The target was a DksA C4-type domain-containing protein from Odoribacter splanchnicus. Its site was a mostly helical surface, with some adjoining loops, that mixed hydrophobic and charged side chains.

Target sequence: MNGKICALDEFKEFLKQLVESGRLEGTELGVAKLVLGKGYGVLSPEQMKVFDRMIDTNVIENCQRCGVPIPWEEMFIAIDNGGYCCYCQHMMEKIEKE

The starting design, an 80-residue minibinder: SPERVNRLFIELRKTYADKLEKARKKLGEEEYRRVEEAAGEILDIAGFAMYMFRIRPGEVSAKEAEEAFENAIREIKALQ

Predicted structure:
Amino acid sequence: MNGKICALDEFKEFLKQLVESGRLEGTELGVAKLVLGKGYGVLSPEQMKVFDRMIDTNVIENCQRCGVPIPWEEMFIAIDNGGYCCYCQHMMEKIEKE
Amino acid sequence: SPERVNRLFIELRKTYADKLEKARKKLGEEEYRRVEEAAGEILDIAGFAMYMFRIRPGEVSAKEAEEAFENAIREIKALQ
Repeated sequence: MNGKICALDEFKEFLKQLVESGRLEGTELGVAKLVLGKGYGVLSPEQMKVFDRMIDTNVIENCQRCGVPIPWEEMFIAIDNGGYCCYCQHMMEKIEKE
Repeated sequence: SPERVNRLFIELRKTYADKLEKARKKLGEEEYRRVEEAAGEILDIAGFAMYMFRIRPGEVSAKEAEEAFENAIREIKALQ
């Protein structure tokens, strides 16, 4: 249970990064800001559909190289690096230097 | 069960809405804001459990979501 509370903070940090990045517009941006300020539970059913679709469109669930799930704290970096967890990103950078 | 998770989440949201409606009619602005903030914090944690149950299966079980919602309903009803 306590680890799930920590995941809420990490999820909200990711959502904040996504909002601040300028990647969201219109209704998706407004719903994301509402979740940041008041939480997922205040959303109407229609707003939940918008939010869930927005997350599904932007989130990378698994590393494209090794297949492990990407945690929230790595998520924004993974979006920017093409879909890789930190370990695989480091391995790929290592290969490039050789 | 998934059906019970959904039913409890609907009940939780109704409990939240009913509490705020009653508080708005009965309380002054400062007291209402206090209740709104407290209920909002309770719903935020439970809402995240619902989101995780739906989107990240295996991270929050149906039983964990049900318990979170039952606790949240109880806590919101107890707010003064």

Nothing here was measured: the structures were predicted, and every judgment about binding was drawn from them. Each variant carried one mutation in the binder, made on the incumbent, meaning the best design up to that point. The first incumbent was the starting design, which could not be placed on the target with confidence.

The first mutation was L to M at position 43, in the binder's second helix, where the leucine had no assignable contacts. As a predicted binder the variant was about level with the incumbent, and it was not kept. It did take up a defined pose, with M43 against target G41, but this exchange of similar hydrophobic side chains brought no clear advantage.

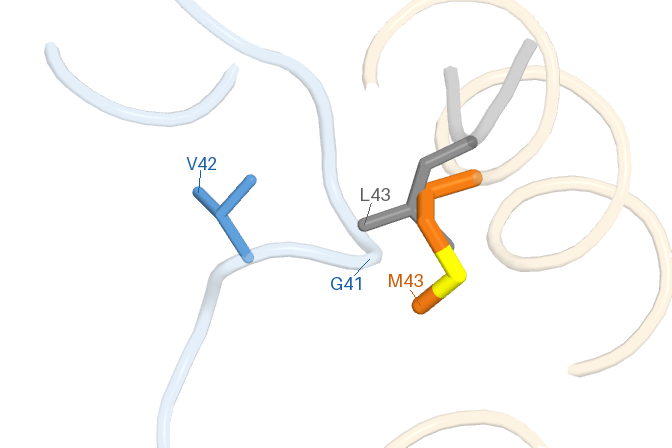
L to M at position 43 beside target G41 and V42, with the old side chain in gray, the new one in orange and target residues in blue. Each close-up shows one of several predicted models, with close polar atoms joined by dashes; the discussion ignores those that don't recur across predictions.

E to P at position 36 replaced a second-helix glutamate whose partners were likewise unknown. This gave a poorer predicted binder, still with no reliable pose. Proline lacks the backbone NH needed for helical hydrogen bonding, so it may have disturbed the helix.

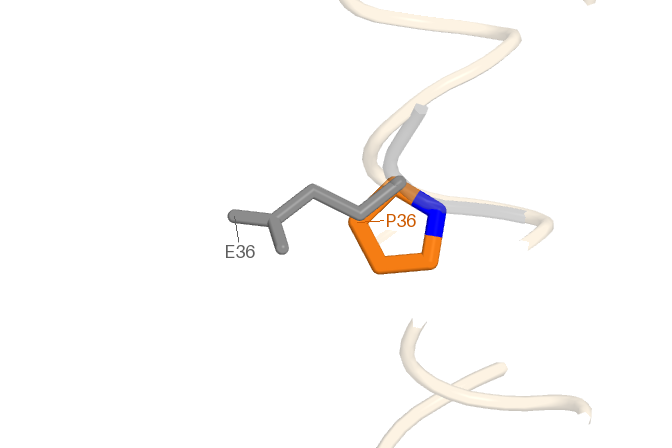
E to P at position 36, with the old binder laid onto the new pose and no target residue near enough to draw.

L to Y at position 43 put an aromatic ring in place of the leucine, which still had no defined contacts. The variant was a poorer predicted binder. Its placement stayed uncertain, but since methionine had been tolerated, the ring may have been too bulky or rigid here.

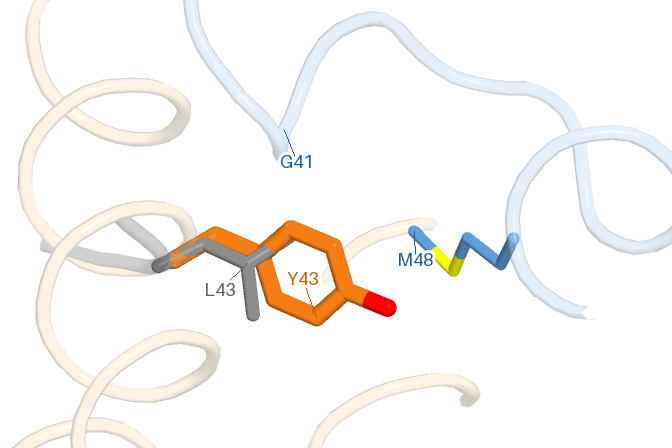
L to Y at position 43 near target G41 and M48, with the old binder laid onto the new pose.

In the loop after the second helix, R to G at position 56 removed an arginine with no established partners. Predicted binding was essentially unchanged, and the arginine stayed. The variant had no dependable pose either, so the comparison said little about what this side chain might do in a docked binder.

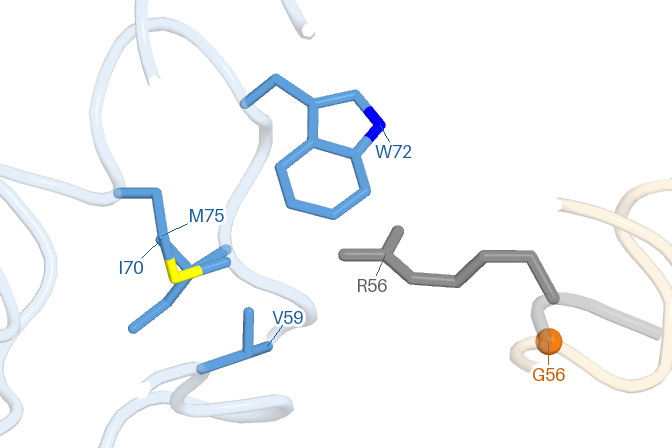
R to G at position 56, shown with target V59, I70, W72 and M75.

With L to R at position 43, the leucine, its contacts still undefined, gave way to a charged residue. A poorer predicted binder resulted, again without a trustworthy pose. Taken together, the methionine, tyrosine and arginine variants suggested a preference for a nonpolar side chain of moderate size.

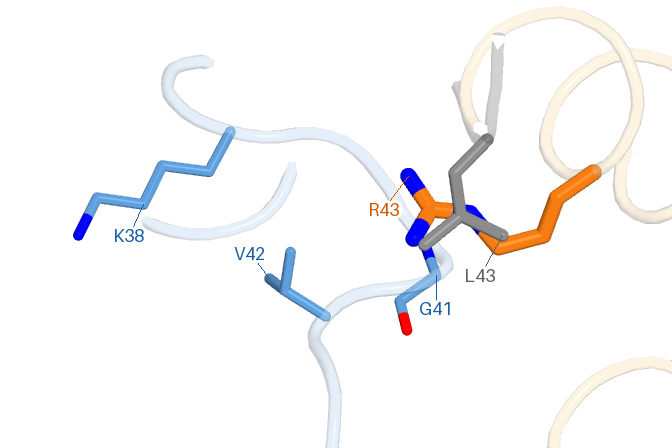
L to R at position 43, shown with target K38, G41 and V42.

F to M at position 9 exchanged a ring in the binder's first helix for a flexible chain. What the phenylalanine touched could not be told from the incumbent. The variant came out a poorer predicted binder, and its position on the target remained unresolved. Methionine is also hydrophobic, so the size or flat shape of the ring may have mattered.

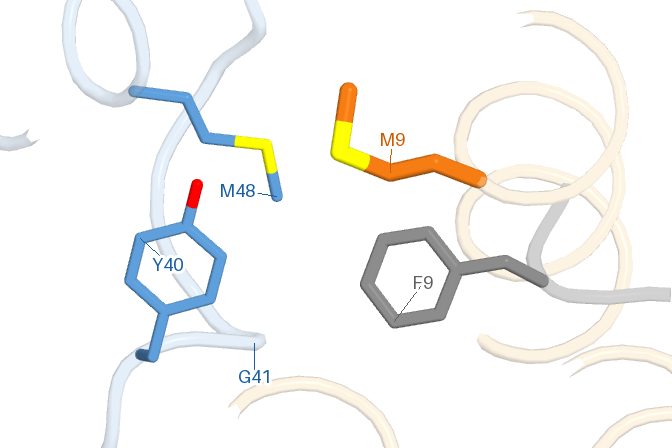
F to M at position 9, shown with target Y40, G41 and M48.

F to A at position 9 cut the same phenylalanine, still without known partners, back to a methyl group. This too was a poorer predicted binder, and no contacts could be assigned to the alanine. Both results fitted the idea that the ring supplied useful packing, whether within the binder or against the target.

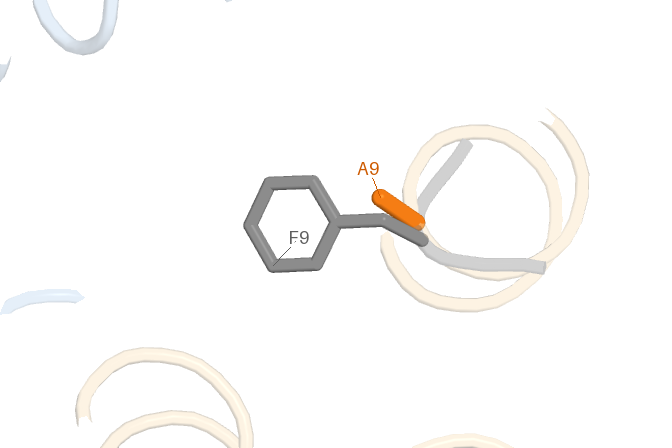
F to A at position 9, with the old binder laid onto the new pose and no target residue within drawing range.

Near the end of the second helix, R to D at position 54 reversed the charge of a residue whose contacts were undetermined. The mutation made a poorer predicted binder. No credible pose emerged to explain why, although a short acidic side chain could plausibly be unwelcome at a site with several acidic residues of its own.

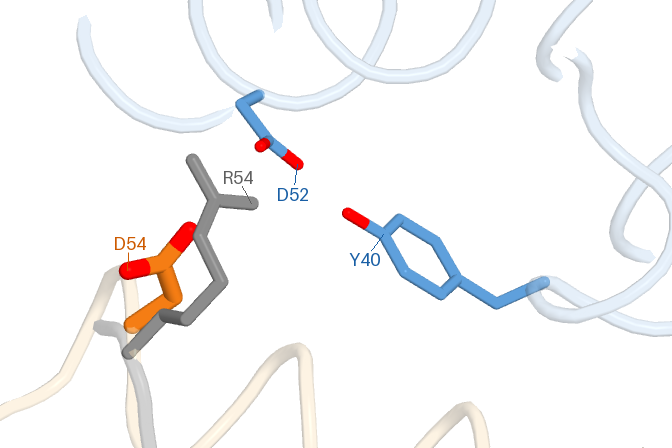
R to D at position 54, shown with target Y40 and D52.

D to Y at position 44 replaced a small acidic residue of the second helix, also without assignable contacts, with a large aromatic one. The variant was a better predicted binder and became the incumbent. It had a well-defined pose in which Y44 lay against target L8, K12, K38 and G39 and formed hydrogen bonds to the backbone of target V35 and L36. Tyrosine probably suited this spot because it does two jobs: its ring can cover leucine and the nonpolar stems of lysines, while its hydroxyl can reach polar backbone groups. Aspartate offers neither that surface nor that reach.

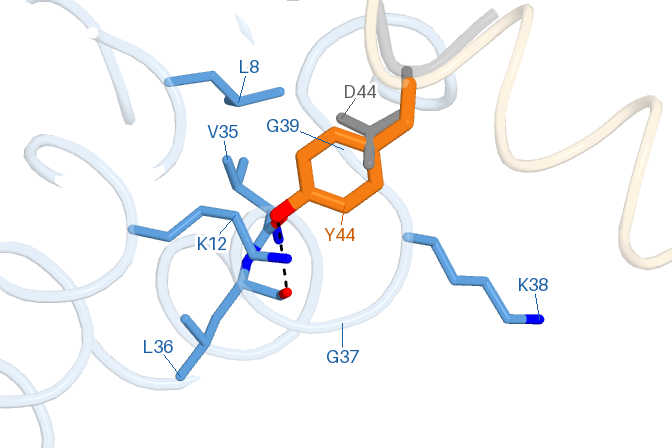
D to Y at position 44, shown with target L8, K12 and the stretch from V35 to G39.

On the incumbent carrying Y44, E to S at position 59 shortened a loop residue whose backbone formed a hydrogen bond to target K4. The result was neither a better nor a poorer predicted binder, and the glutamate was retained. S59 made no persistent contact with the target, which suggested that the lost hydrogen bond had contributed little.

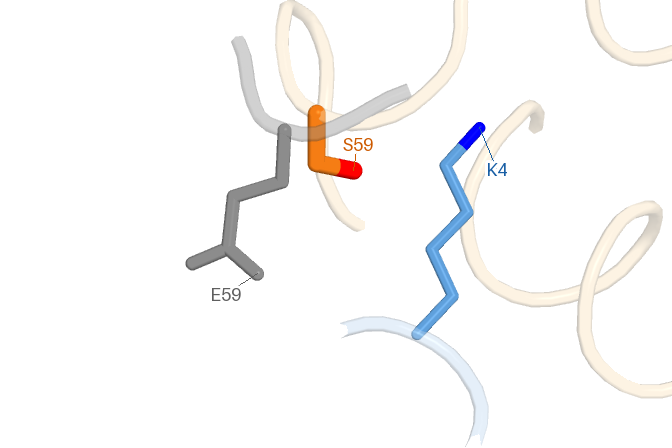
E to S at position 59, shown with target K4.

Y to M at position 44 took away the ring that rested on target L8, K12, K38 and G39, along with the hydroxyl that reached the backbone of V35 and L36. This variant was a poorer predicted binder, and it could no longer be placed reliably. Hydrophobic character alone was apparently not enough, although the mutation could not separate the value of the ring from that of its hydrogen bonds.

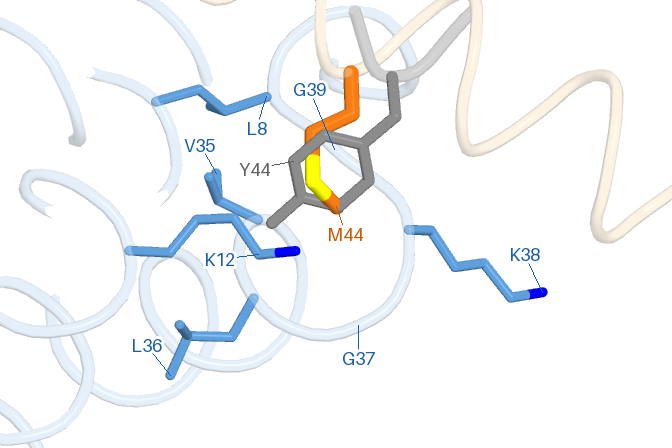
Y to M at position 44, shown with target L8, K12 and residues V35 through G39.

F to Y at position 9 added a hydroxyl to a ring that, in the incumbent's pose, sat against target G41 and M48. A poorer predicted binder came of it, and the defined pose was lost. The hydroxyl may have crowded its neighbors or been buried without a hydrogen-bond partner. With methionine and alanine also disfavored, the position seemed to call for phenylalanine's particular shape and lack of polarity.

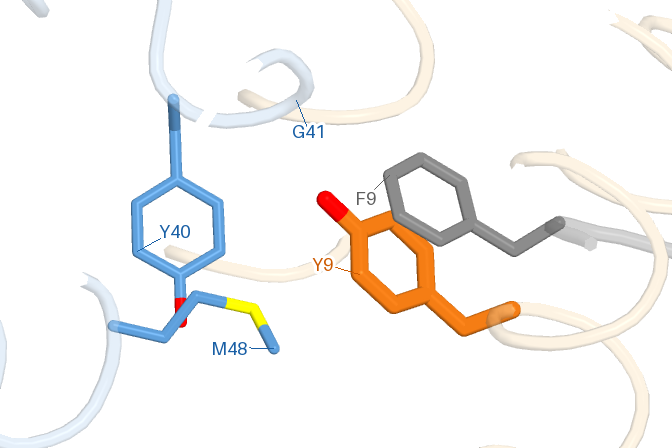
F to Y at position 9, shown with target Y40, G41 and M48.

E to D at position 59 kept the negative charge but trimmed one methylene from the residue whose backbone bonded to target K4. Predicted binding stayed about the same, and the incumbent stood. D59 had no lasting contact with the target, and binder R13 also lost its hydrogen bond to the backbone of target G41. As with serine, the link between position 59 and target K4 appeared dispensable.

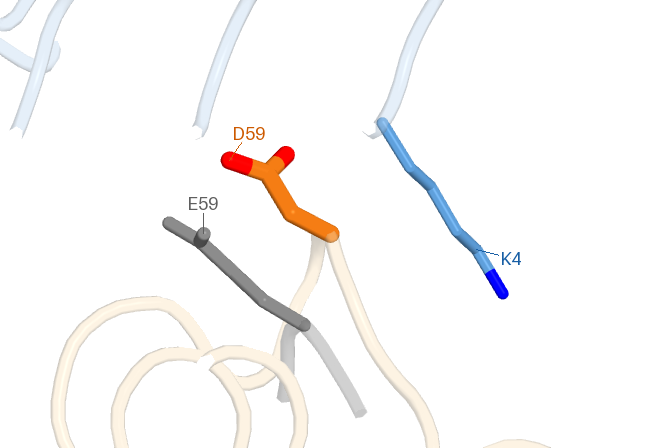
E to D at position 59, shown with target K4.

One helical turn beyond binder Y44, F to I at position 48 replaced a ring that covered target A7, L8 and F11. The variant was a poorer predicted binder and had no convincing placement. Isoleucine is shorter and branches close to the backbone, so it probably could not span this hydrophobic patch or meet target F11 as another aromatic ring could.

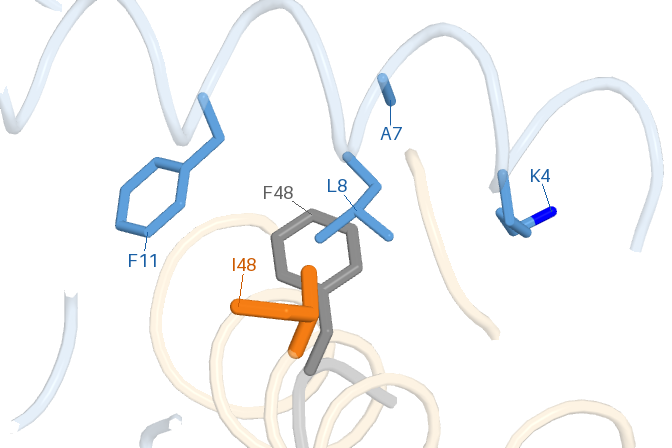
F to I at position 48, shown with target K4, A7, L8 and F11.

Another turn along, Y to M at position 51 changed a tyrosine that touched target F11, Y40, F51 and I55. This was a far better predicted binder, and it took over as the incumbent, carrying both Y44 and M51. The methionine nestled against target F11, Y40 and F51. Nearby, binder M52 gained contact with target W72, and binder I55 shifted its packing from target D52 to target I55. A slim, flexible, nonpolar chain may have fitted among the target's aromatic rings more easily than tyrosine, allowing the end of the helix to settle. The mutated residue itself gained no new partner, a reminder that the benefit of a mutation may lie in its fit or with its neighbors.

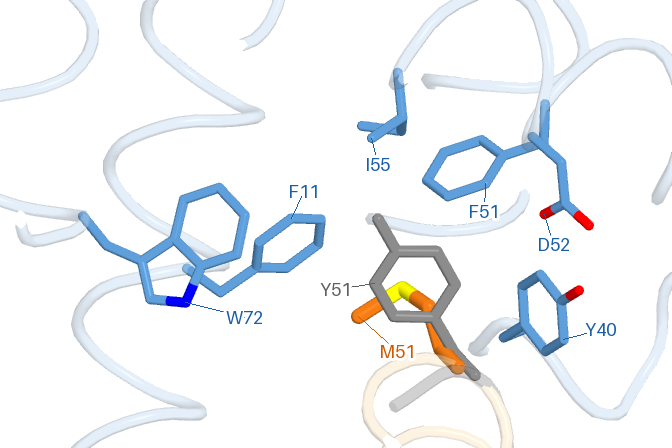
Y to M at position 51, shown with target F11, Y40, F51, D52, I55 and W72.

Y to W at position 44 enlarged the aromatic residue that now contacted target L8, K12, L36, K38 and G39 and bonded to the backbone of V35 and L36. The outcome was a poorer predicted binder. Tryptophan kept those hydrogen bonds and most of the packing, losing only that against target L36, while binder I45 picked up a contact with target L8. Such similar contacts did not readily explain the result; the larger ring may simply have fitted less comfortably.

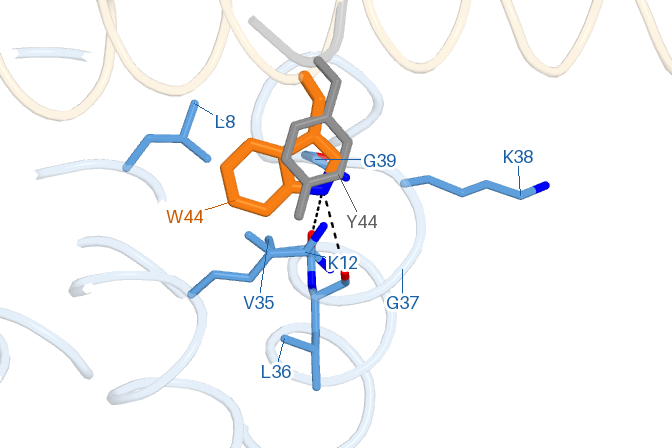
Y to W at position 44, shown with target L8, K12 and the segment from V35 to G39.

G to P at position 28 altered the loop between the binder's first two helices, where the glycine had no regular contact with the target. The variant and the incumbent were comparable predicted binders, so the mutation was not carried forward. Proline also stayed clear of the target, and the loop seemed to accept the stiffer residue without consequence for the interface.

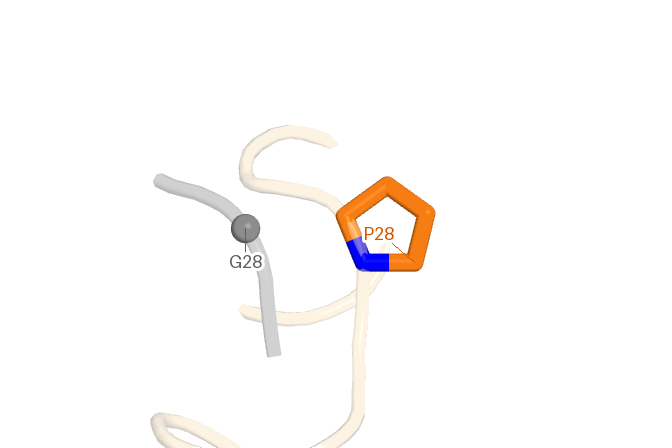
G to P at position 28, with no target residue close enough to appear.

I to H at position 55 placed a polar ring at the end of the second helix, where the binder's isoleucine had leaned on the target's own I55. The variant was a better predicted binder and replaced the incumbent. H55 kept the contact with target I55, also lay against target D52, and formed hydrogen bonds to target D52 and D56. Histidine probably suited this border between hydrophobic and acidic surface because its ring can both pack and donate hydrogen bonds. That apparently outweighed the loss of packing between binder M51 and target F51, and between binder R54 and target Y40.

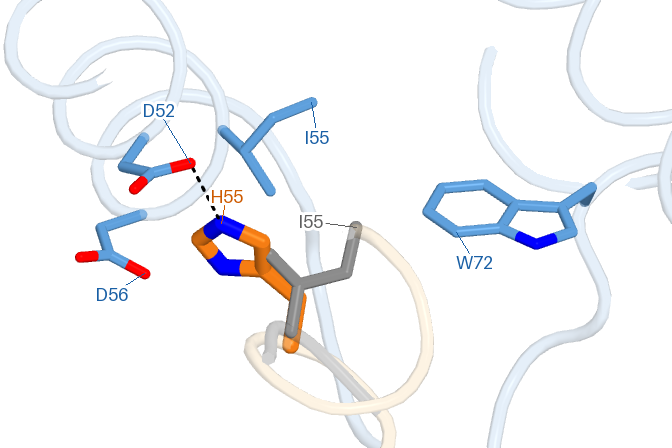
I to H at position 55, shown with target D52, I55, D56 and W72.

The best design overall combined D to Y at position 44, Y to M at position 51 and I to H at position 55. It was a far better predicted binder than the starting design, and its interface was modelled with confidence.

Final sequence: SPERVNRLFIELRKTYADKLEKARKKLGEEEYRRVEEAAGEILYIAGFAMMMFRHRPGEVSAKEAEEAFENAIREIKALQ

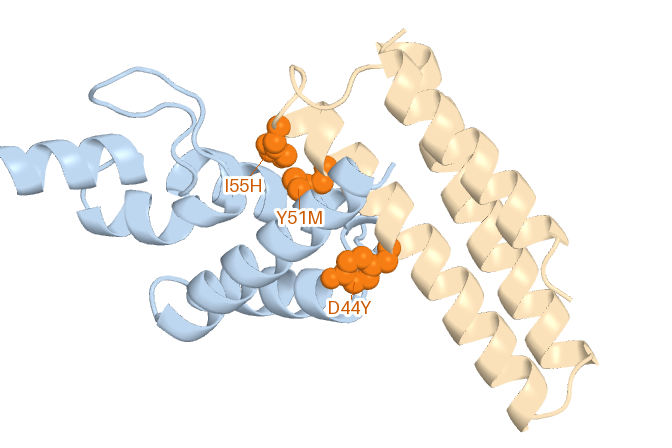
The whole final complex, with the target in pale blue, the binder in pale orange and the side chains that differ from the start as orange spheres.

The predictions favored an interface carried mainly by the binder's second helix. Position 44 did best with tyrosine, which packed between target L8, K12 and the stretch from L36 to G39 while bonding to the target's backbone. Position 48 favored phenylalanine over target A7, L8 and F11. Position 51 favored a flexible methionine against target F11 and Y40, and position 55 a histidine able to pair with target D52 and D56. From the first helix, phenylalanine at position 9 covered target G41 and M48.

Other contacts surrounded this core in the final model, though most were not tested individually. Binder L43, M50 and M52 rested on target G41, Y40 and W72, respectively. Binder R54 formed a salt bridge with target D52 and a hydrogen bond to target Y40, which may explain why aspartate fared poorly there. Binder R13 bonded to the backbone of target G41 and L43, and binder R56 to that of target I70 while lying against W72. Target K4 was met by binder V60 and by a salt bridge from binder E64. The mutations tried at loop positions 28, 56 and 59 made little difference, although position 56 was changed only before a pose was established.

The predictions argued against proline at helical position 36, tyrosine or arginine at 43, an acidic residue at 54, and giving up the phenylalanine at 9 or 48. Nor did they reward bulk for its own sake, since tryptophan trailed tyrosine at 44 and tyrosine trailed methionine at 51. What they favored was closely fitting nonpolar side chains on the target's hydrophobic patches, with polar groups placed where its backbone or acidic residues could accept a hydrogen bond.